Worked Trials: A Nanobody Against Bacterial NADH Dehydrogenase

The target is NADH dehydrogenase from bacteria, an enzyme that passes electrons from NADH into the respiratory chain; the sequence below may be only one domain of it. The binder is a nanobody, a single antibody domain that recognizes its target mainly through three loops, CDR1, CDR2 and CDR3. Every structure and every change in binding described here is computed by a structure prediction model, not measured in a lab.

Target sequence: MSSRFAFLSEAGMDRSSLIKGLQLVQKKEGFISDEAISAVAGHFAMSEAEVEGVVSFYAQFKRNKPGKYQLSVCDGTACHIKGSSLIQEWISMELGIRPGETDTDALFSLETVACLGCCSLAPVMSINGKVFGKLDRKGTIKILKDYRKNG

Starting design: QVQLVESGGGSVQPGGSLRLSCVVSGYSISTARLGWFRQVPGKGLEWVSGINNIRNGIYYADSVKGRFTISQDNAKNTVYLQMNSLKPEDTAMYYCAATIYDYSRGRYVLYWGKGTQVTVSS

Computed backbone of the complex, before any changes:
């Protein structure tokens, strides 16, 4: 086990402390890397598959590092009435991720927020703070593809 | 409102089989993170198995791998746990759980069923 994960001893060695160990990894590294899965599995004497299963169930654990582009979609009542849930689905389908997740290339992270302060422009999303309003499906997908091209 | 209701528990002899069911209402399981947990009285919850529908992953605890099979029926909005080759140490209260995106709260929320008892003894 590398010194990178020596902090796992703070959670103890008992399998009952698996969640504590994963929380320490999430806090220190911002996500649960493949290397972290291996280290946690070794530390608690578990298979990587079992550790992966636990990580996959709890939403607090992120398997991918934060993306270069942070997407935020408003889910407040006014935005919801104007179709913010449709925007979330279009983004999820295009990127293959749900709110709270980052794509496998660590390019995009998706989250929902209560209010972007731009409800009159709904449906709205922001990317790294830049606001895009009055979105339809075609426009939303084009913006995402443009950002994907620019890496 | 999201609700999870387990059924299918009971008493069996070692080596026997049971199939647990968990009917979910108020949310489509096709996009949920689904799991089964178990608890022996006086001990903590133990994760048993799960399906992550977001990443299409199916997972098992080492103690049940090869003996238990998790599955789902999206048309019935139901999650199953087929439990074969049961052992006395599998005796526990079994809980269905789901991590579901709650649009009114803007975040994932963890929901639990009431549990169903599985007893494996001679």
């Amino acid at each position: 086990m590398s010194s990178r994960f020596a902090f796992l001893s703070e959670a103890g060695m008992d399998r009952s402390s698996l969640i504590k160990g994963l929380q320490l990894v999430q806090k220190k590294e911002g996500f649960i890397s493949d290397e972290a899965i291996s280290a946690v599995a070794g530390h608690f004497a578990m298979s990587e598959a079992e550790v992966e299963g636990v990580v996959s169930f709890y939403a607090q654990f992120k398997r991918n590092k934060p993306g270069k582009y942070q997407l935020s979609v408003c889910d407040g009542t006014a935005c919801h009435i104007k179709g913010s849930s449709l925007i979330q689905e279009w983004i999820s389908m295009e990127l293959g991720i749900r709110p709270g997740e980052t794509d496998t290339d660590a390019l995009f992270s998706l989250e929902t927020v209560a209010c972007l302060g731009c409800c009159s422009l709904a449906p709205v999303m922001s990317i790294n703070g830049k606001v895009f309003g009055k979105l339809d499906r075609k426009g939303t997908i084009k913006i995402l593809k443009d950002y994907r091209k620019n890496g | 409102q999201v609700q999870l209701v387990e059924s299918g528990g009971g008493s069996v002899q070692p080596g026997g089989s049971l199939r647990l069911s968990c009917v979910v209402s108020g949310y489509s399981i096709s996009t949920a993170r689904l799991g089964w947990f178990r608890q022996v009285p006086g001990k903590g919850l133990e994760w048993v198995s799960g399906i992550n529908n977001i990443r299409n992953g199916i997972y098992y605890a080492d103690s049940v791998k090869g003996r238990f099979t998790i599955s789902q029926d999206n048309a019935k909005n139901t999650v199953y746990l087929q439990m074969n080759s049961l052992k006395p140490e599998d005796t526990a209260m079994y809980y269905c759980a789901a991590t579901i995106y709650d649009y009114s709260r803007g975040r994932y929320v963890l929901y639990w069923g009431k549990g169903t008892q599985v007893t494996v003894s001679s």

Residues are numbered sequentially along each chain, not by an antibody scheme. In the predicted starting pose, the binder's framework and CDR2 sit on a target helix: Trp47 packs on Glu50, Gly53 and Val54, Tyr59 packs on Glu52, Gly53 and Ser56, and Asp62 hydrogen-bonds to Ser47. Around the target's Phe57 gather the binder's Arg33, Phe37, Ala97 and Leu110, and Arg33 also forms a salt bridge with the target's Glu101. Further along CDR3, Tyr101 hydrogen-bonds to the target's Asp75 and Thr112, Tyr103 packs on Gln88, and Tyr108 packs on Ala59. Each trial below makes one or two mutations in the running best, which at first is this starting design.

1. Tyr59 lies in CDR2. What does the mutation Tyr59Trp do to the starting design? Result: it is predicted to be harmless, with binding about the same, so the running best stays as it is. Trp59 packs on the same target residues as Tyr59 did: Glu52, Gly53 and Ser56. A backbone hydrogen bond from the binder's Gly106 to the target's Thr112 disappears, at no visible cost. One large aromatic ring probably stands in for the other here.

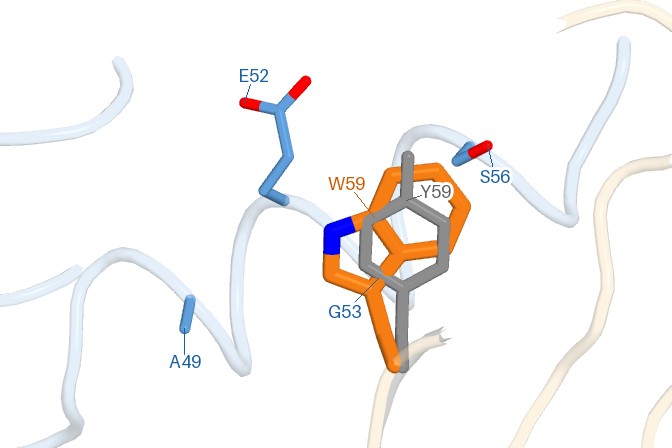
Tyr59Trp, with the old side chain in gray, the new one in orange and the target's Ala49, Glu52, Gly53 and Ser56 in blue. Here and below, any dashes link polar atoms that lie close in one sampled model; only those that persist from model to model count as bonds in the text.

2. What if the same CDR2 position receives a small side chain, Tyr59Thr, in the starting design? Result: the variant is predicted to bind worse, and the running best is unchanged. Tyr59 had packed on the target's Glu52, Gly53 and Ser56. With Thr59 the model does not settle on a trustworthy placement, so no new contacts can be read. Threonine is much smaller and has no ring, so it probably covers less of this helix surface.

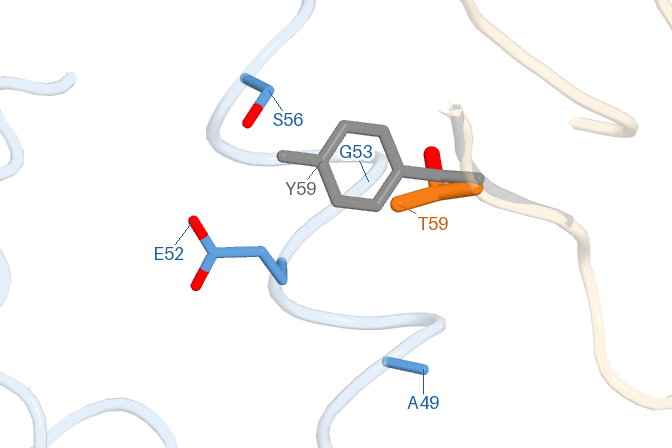
Tyr59Thr, laid onto the earlier design's pose, with the target's Ala49, Glu52, Gly53 and Ser56.

3. Ala97 sits at the start of CDR3. How does the starting design respond to Ala97Asn? Result: the mutation is predicted to be harmful, and the running best stays. Ala97 had packed on the target's Phe57, whereas the position of Asn97 cannot be read with confidence. A likely reason is that asparagine is bulkier and more polar than alanine, a poor match for a phenylalanine ring.

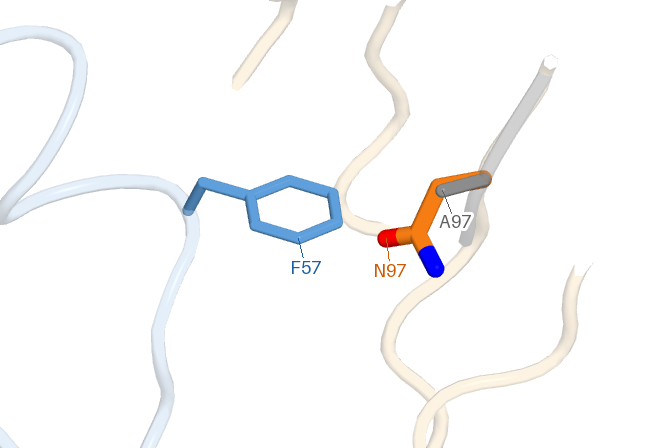
Ala97Asn, laid onto the earlier design's pose, with the target's Phe57.

4. Now two mutations arrive together in the starting design, one in CDR1 and one in CDR2: Arg33Tyr + Tyr59Phe. Does the pair help? Result: no, the double mutant is predicted to bind worse and is not kept. Arg33 had packed on the target's Phe57 and paired with the negative charge of Glu101, and Tyr59 had packed on the helix. Neither new side chain has a reliable modelled position. Tyrosine cannot replace arginine's positive charge, which may contribute, but the trial cannot divide the loss between the two mutations.

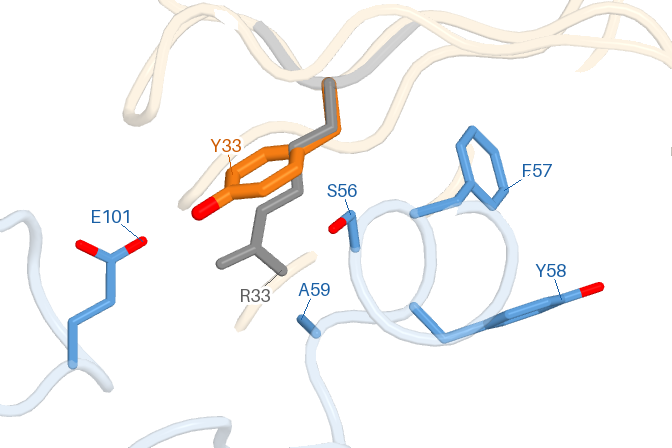
Arg33Tyr, laid onto the earlier design's pose, with the target's Ser56, Phe57, Tyr58, Ala59 and Glu101.

5. Leu34 is in CDR1, next to Arg33. What follows from Leu34Gln in the starting design? Result: binding is predicted to hold level, so the running best does not change. Leu34 makes only slight contact with the target's Phe57, and so does Gln34. Nearby, the side chain of Arg33 gains a hydrogen bond to the backbone of the target's Ser56, while Ala97 loses its packing on Phe57 and Gly106 its bond to Thr112. A position with so little contact probably has little to lose from this swap.

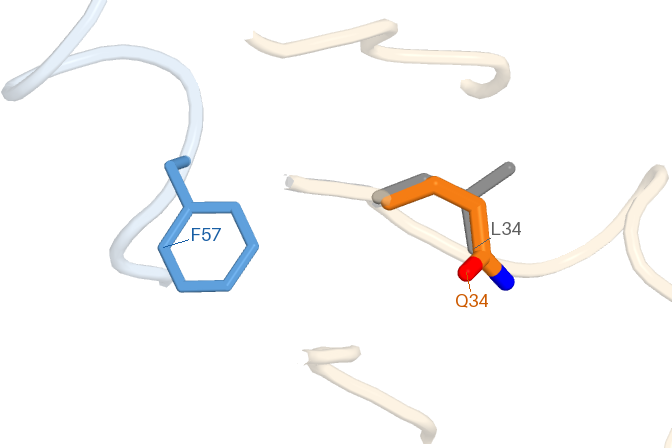
Leu34Gln, with the old binder laid onto the new pose and the target's Phe57.

6. Gly106 has no side chain and lies in the middle of CDR3. What does adding a large one, Gly106Tyr, do to the starting design? Result: the change is predicted to be neutral, and the running best stays. Gly106 had offered a backbone hydrogen bond to the target's Thr112. Tyr106 instead packs on the target's Asp75 and hydrogen-bonds to its backbone. Elsewhere in CDR3, Tyr103 leaves Gln88 and Tyr108 loses a hydrogen bond to the backbone of Pro99. The gains and losses plausibly cancel.

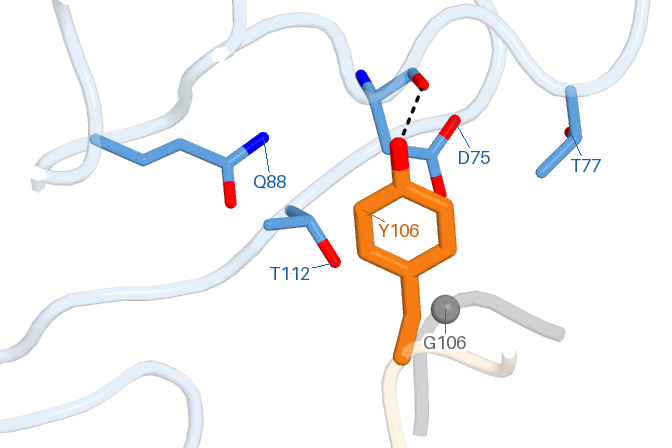
Gly106Tyr, with the target's Asp75, Thr77, Gln88 and Thr112.

7. Leu110 is near the end of CDR3. Can the starting design accept a charged residue there, Leu110Glu? Result: yes, the variant is predicted to bind better, and it becomes the running best, so Glu110 is carried forward. Leu110 had packed on the target's Phe57; Glu110 packs on the neighboring Tyr58 instead. One modest contact has replaced another, and no new charge pairing appears, so the contacts do not explain the gain.

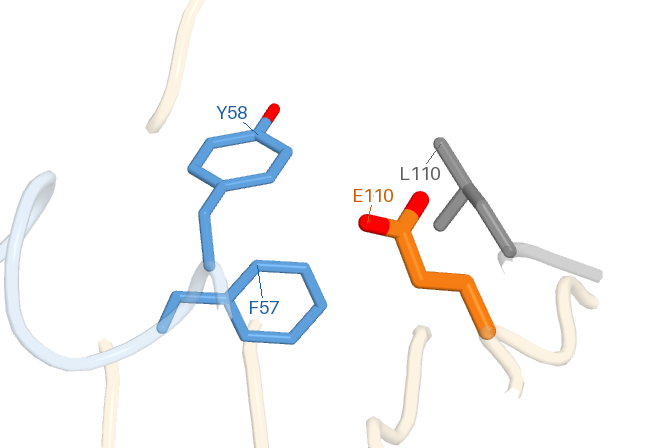
Leu110Glu, with the target's Phe57 and Tyr58.

8. Two CDR3 mutations are added to the running best, which now carries Glu110: Ile100Gly + Tyr108Asp. What is their joint effect? Result: the pair is predicted to be helpful, and both mutations are carried forward. Ile100 had no steady contact with the target, and Gly100 only grazes Ala114 and Leu116. Tyr108 had packed on Ala59 and hydrogen-bonded to Glu101; Asp108 keeps Ala59 and forms a salt bridge with the target's Lys62. The whole pose shifts, bringing the binder's Tyr27 onto Leu116 and Thr31 onto Asp75. The new pairing of opposite charges may help, but the trial does not separate it from the glycine.

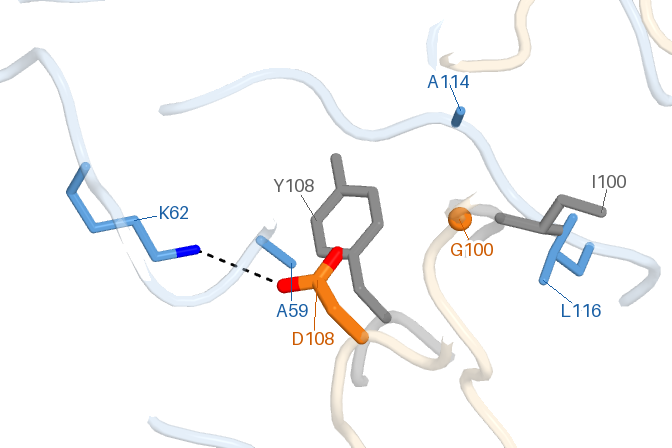
Ile100Gly + Tyr108Asp, with the old binder laid onto the new pose and the target's Ala59, Lys62, Ala114 and Leu116.

9. The running best now has Gly100, Asp108 and Glu110. What happens when two more CDR3 positions change, Tyr101Leu + Gly106Val? Result: the double mutant is predicted to bind far worse and is dropped. In the shifted pose, Tyr101 packs on the target's Ser72, Val113 and Ser126, its side chain hydrogen-bonds to Ser126, and its backbone bonds to the backbones of Ala114 and Leu116. Gly106 only brushes Gly129 and Val131. Neither replacement has a dependable placement. Leucine cannot make the side-chain hydrogen bond, a probable part of the loss, though the valine may share the blame.

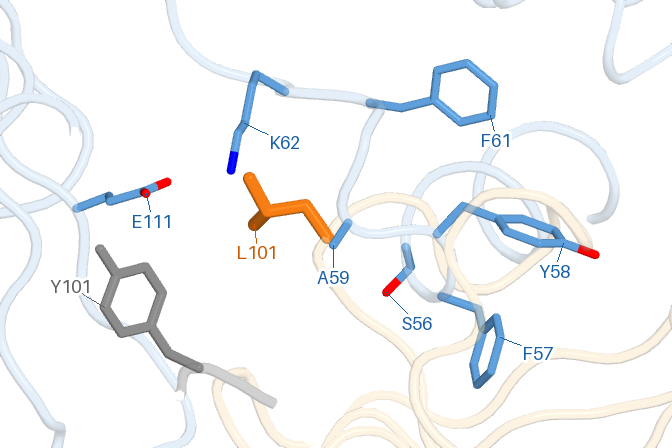
Tyr101Leu, laid onto the earlier design's pose, with the target's Ser56, Phe57, Tyr58, Ala59, Phe61, Lys62 and Glu111.

10. One mutation in CDR1 and one in CDR3 now enter the same running best: Leu34Met + Asp108Trp. Is a large aromatic residue welcome at 108? Result: the pair is predicted to bind worse, and the running best stays. Met34 touches the target's Phe57 as lightly as Leu34 did. Asp108 loses its salt bridge with Lys62, while Trp108 packs on Ala59 and Arg98 and hydrogen-bonds to the backbone of Pro99. The pose shifts again, and Tyr27 and Thr31 let go of Leu116 and Asp75. Losing the charge pairing is a plausible cause, though the two mutations were not tested apart.

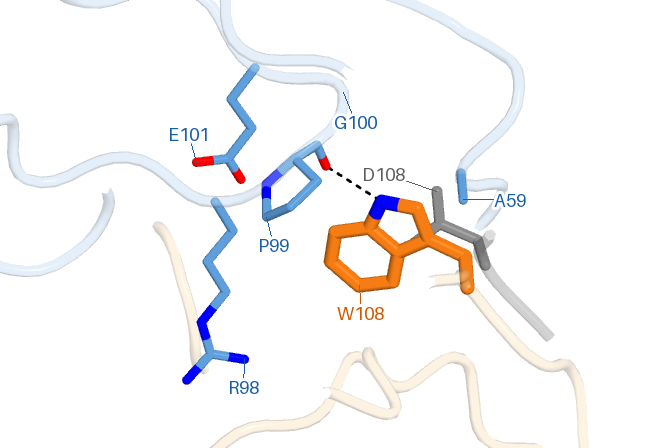
Asp108Trp, with the old binder laid onto the new pose and the target's Ala59, Arg98, Pro99, Gly100 and Glu101.

11. Asparagine returns to position 97, this time with a CDR1 change: Ser30Gln + Ala97Asn. Does the running best, with its shifted pose, tolerate it? Result: no, the combination is predicted to be strongly harmful and is not kept. Ser30 only grazes the target's Thr77, while Ala97 packs on Phe57. Neither new side chain can be placed with confidence. The poor match of polar asparagine with Phe57 is again a likely factor, but Ser30Gln may add to the damage.

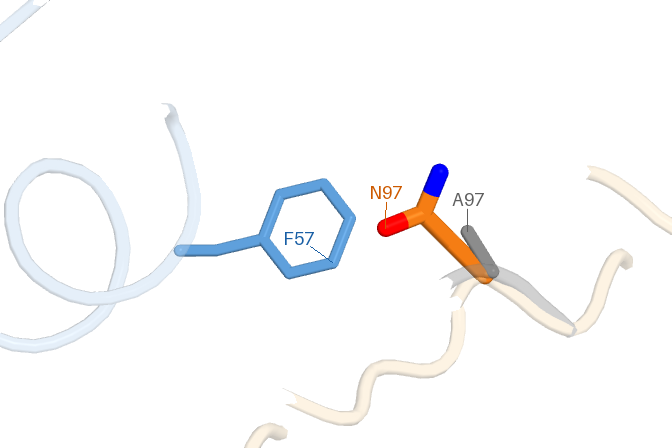
Ala97Asn, laid onto the earlier design's pose, with the target's Phe57.

12. What if two tyrosines of the running best, one in CDR2 and one in CDR3, become smaller polar residues: Tyr59Asn + Tyr103Thr? Result: binding is predicted to be far worse, and the running best is retained. Tyr103 had been deep in contact, packing on the target's Cys74, Val113, Cys115, Val124, Met125, Ser126 and Val131, with side-chain hydrogen bonds to the backbones of Ser72 and Cys74. Thr103 reaches only Leu116 and Gly117, and Asn59 has no steady contact. The pose moves, and Asp62 loses hydrogen bonds to Ser47 and Glu50. Both replacements are probably too small to fill the space, but their shares cannot be told apart.

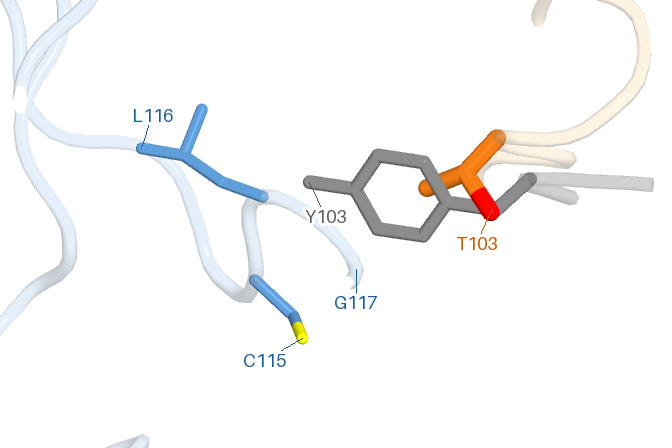
Tyr103Thr, with the old binder laid onto the new pose and the target's Cys115, Leu116 and Gly117.

13. Ala98 is beside Ala97 in CDR3. Does the running best gain from a large ring there, Ala98Trp? Result: the mutation is predicted to be very harmful, and the running best stays. Ala98 had barely met the target's Phe57, whereas Trp98 packs on Leu116. Thr31 loses its packing on Asp75. The new contact evidently does not pay for itself; tryptophan's bulk may disturb the surroundings.

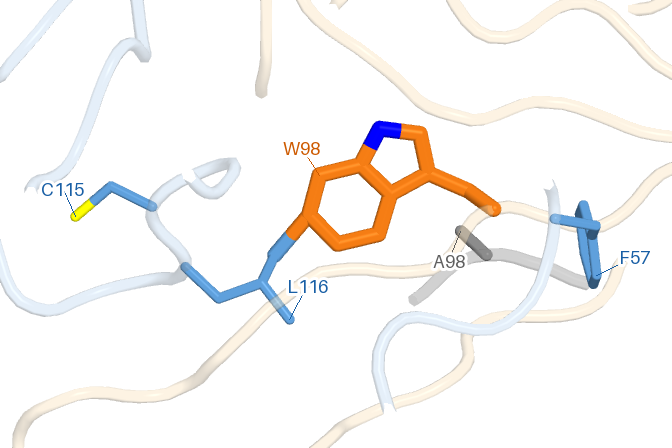
Ala98Trp, with the target's Phe57, Cys115 and Leu116.

14. Tyr103 is tested again, alone and with a long, flexible, hydrophobic replacement: Tyr103Met. How does the running best respond? Result: the variant is predicted to bind better and becomes the running best, with Met103 carried forward beside Gly100, Asp108 and Glu110. Met103 gives up the tyrosine's hydrogen bonds to the backbones of Ser72 and Cys74, yet it packs on the target's Val73, Cys74, Cys115, Cys118, Val124 and Met125. A long hydrophobic chain probably suits these mostly nonpolar neighbors.

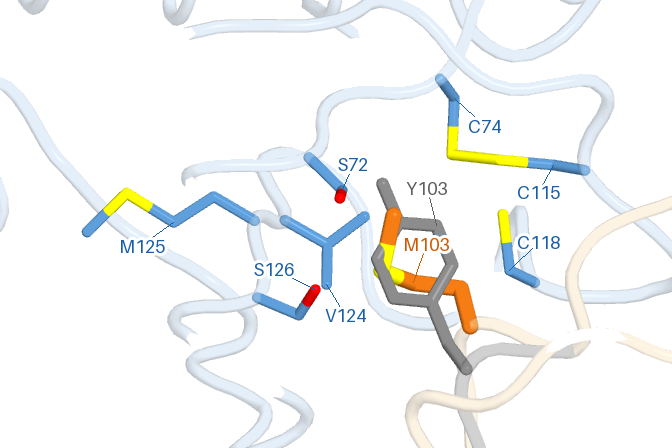
Tyr103Met, with the target's Ser72, Cys74, Cys115, Cys118, Val124, Met125 and Ser126.

15. Tyr27 belongs to CDR1. With Met103 now in place, what does Tyr27Val do? Result: it is predicted to be harmless, neither better nor worse, so the running best is unchanged. Tyr27 and Val27 both pack on the target's Leu116, though Met103 loses its contact with Cys115. Valine is smaller but still hydrophobic, which is probably enough beside a leucine.

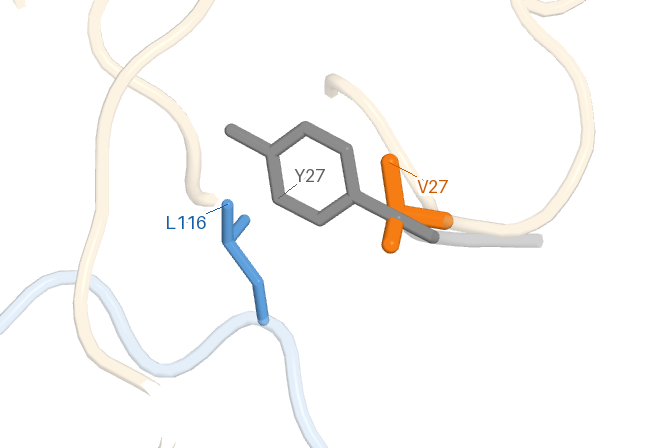
Tyr27Val, with the target's Leu116.

16. Two neighboring CDR1 residues of the running best change together: Arg33Tyr + Leu34Pro. Can the loop absorb both? Result: no, the double mutant is predicted to bind far worse and is rejected. Arg33 now packs on the target's Ala59, and Leu34 still makes only slight contact with Phe57. Neither replacement has a reliable modelled position. Proline restricts the backbone, which may upset the loop, but Arg33Tyr could be equally responsible.

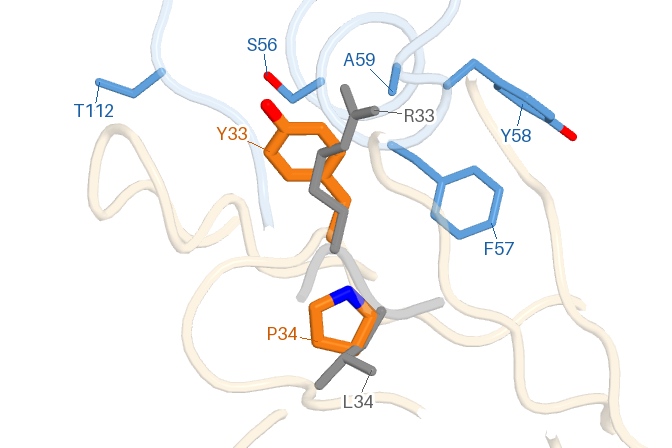
Arg33Tyr + Leu34Pro, with the target's Ser56, Phe57, Tyr58, Ala59 and Thr112.

17. Would a mid-sized hydrophobic residue do at position 98 of the running best, Ala98Leu? Result: this too is predicted to be severely harmful, and the running best stands. Ala98 only skims the target's Phe57, and Leu98 cannot be placed with confidence. Leucine is smaller than tryptophan but still much larger than alanine, so limited room is a reasonable inference.

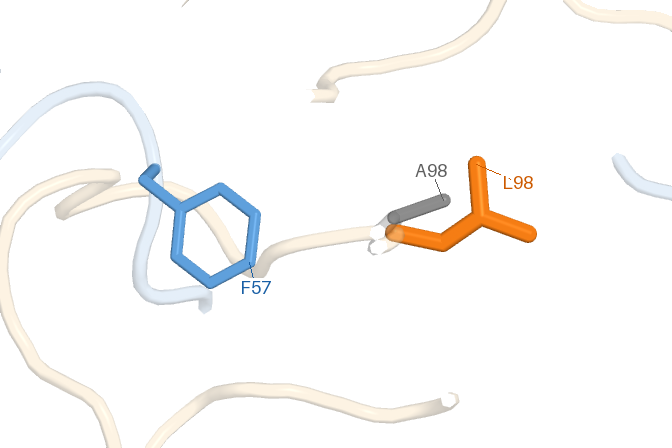
Ala98Leu, laid onto the earlier design's pose, with the target's Phe57.

The last running best is the overall best: the starting design with Ile100Gly, Tyr103Met, Tyr108Asp and Leu110Glu. It is predicted to bind far better than the start.

Final design: QVQLVESGGGSVQPGGSLRLSCVVSGYSISTARLGWFRQVPGKGLEWVSGINNIRNGIYYADSVKGRFTISQDNAKNTVYLQMNSLKPEDTAMYYCAATGYDMSRGRDVEYWGKGTQVTVSS

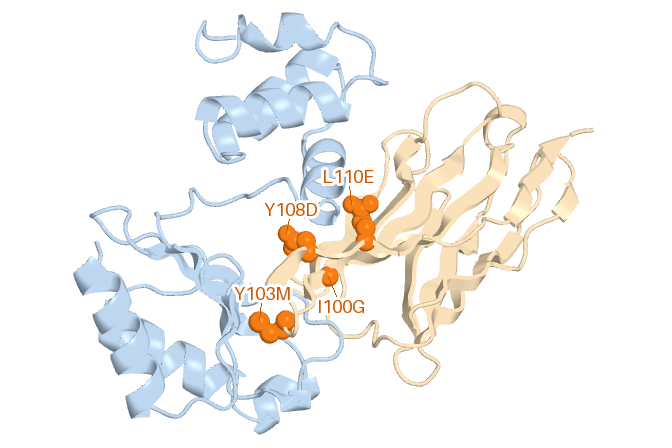
The whole final complex, with the target in pale blue, the binder in pale orange and the side chains that differ from the start as orange spheres.

What does this target want from a binder? The predictions favor a broad aromatic side chain at 59 against the helix residues Glu52, Gly53 and Ser56. Tryptophan serves as well as tyrosine and threonine does not; phenylalanine and asparagine were tried only alongside other mutations. Trp47 and Asp62 hold the same helix in the final model, but neither was mutated, so their importance is untested.

In CDR3, the predictions favor keeping alanine at 97, facing Phe57, and at 98, where both larger hydrophobic residues are strongly harmful. Position 103 wants a long side chain that can pack among Cys74, Cys115, Val124 and Met125, and methionine is predicted to beat tyrosine there. Tyr101 is worth keeping for its contacts with Ser72, Val113 and Ser126, though its only replacement came with a second mutation.

Glutamate at 110 is favored without a clear reason. Glycine at 100 and aspartate at 108 are favored as a pair. The aspartate's salt bridge with Lys62 is absent from the final model, so it is a weak basis for design.

In CDR1, position 27 accepts tyrosine or valine against Leu116, and position 34 accepts glutamine. Arg33 is best left alone, since both pairs that changed it to tyrosine are predicted to bind worse. Above all, the predictions advise against bulk at 98, asparagine at 97 and small side chains at 59. They also show that a new contact, like that of Trp98, does not by itself mean better binding.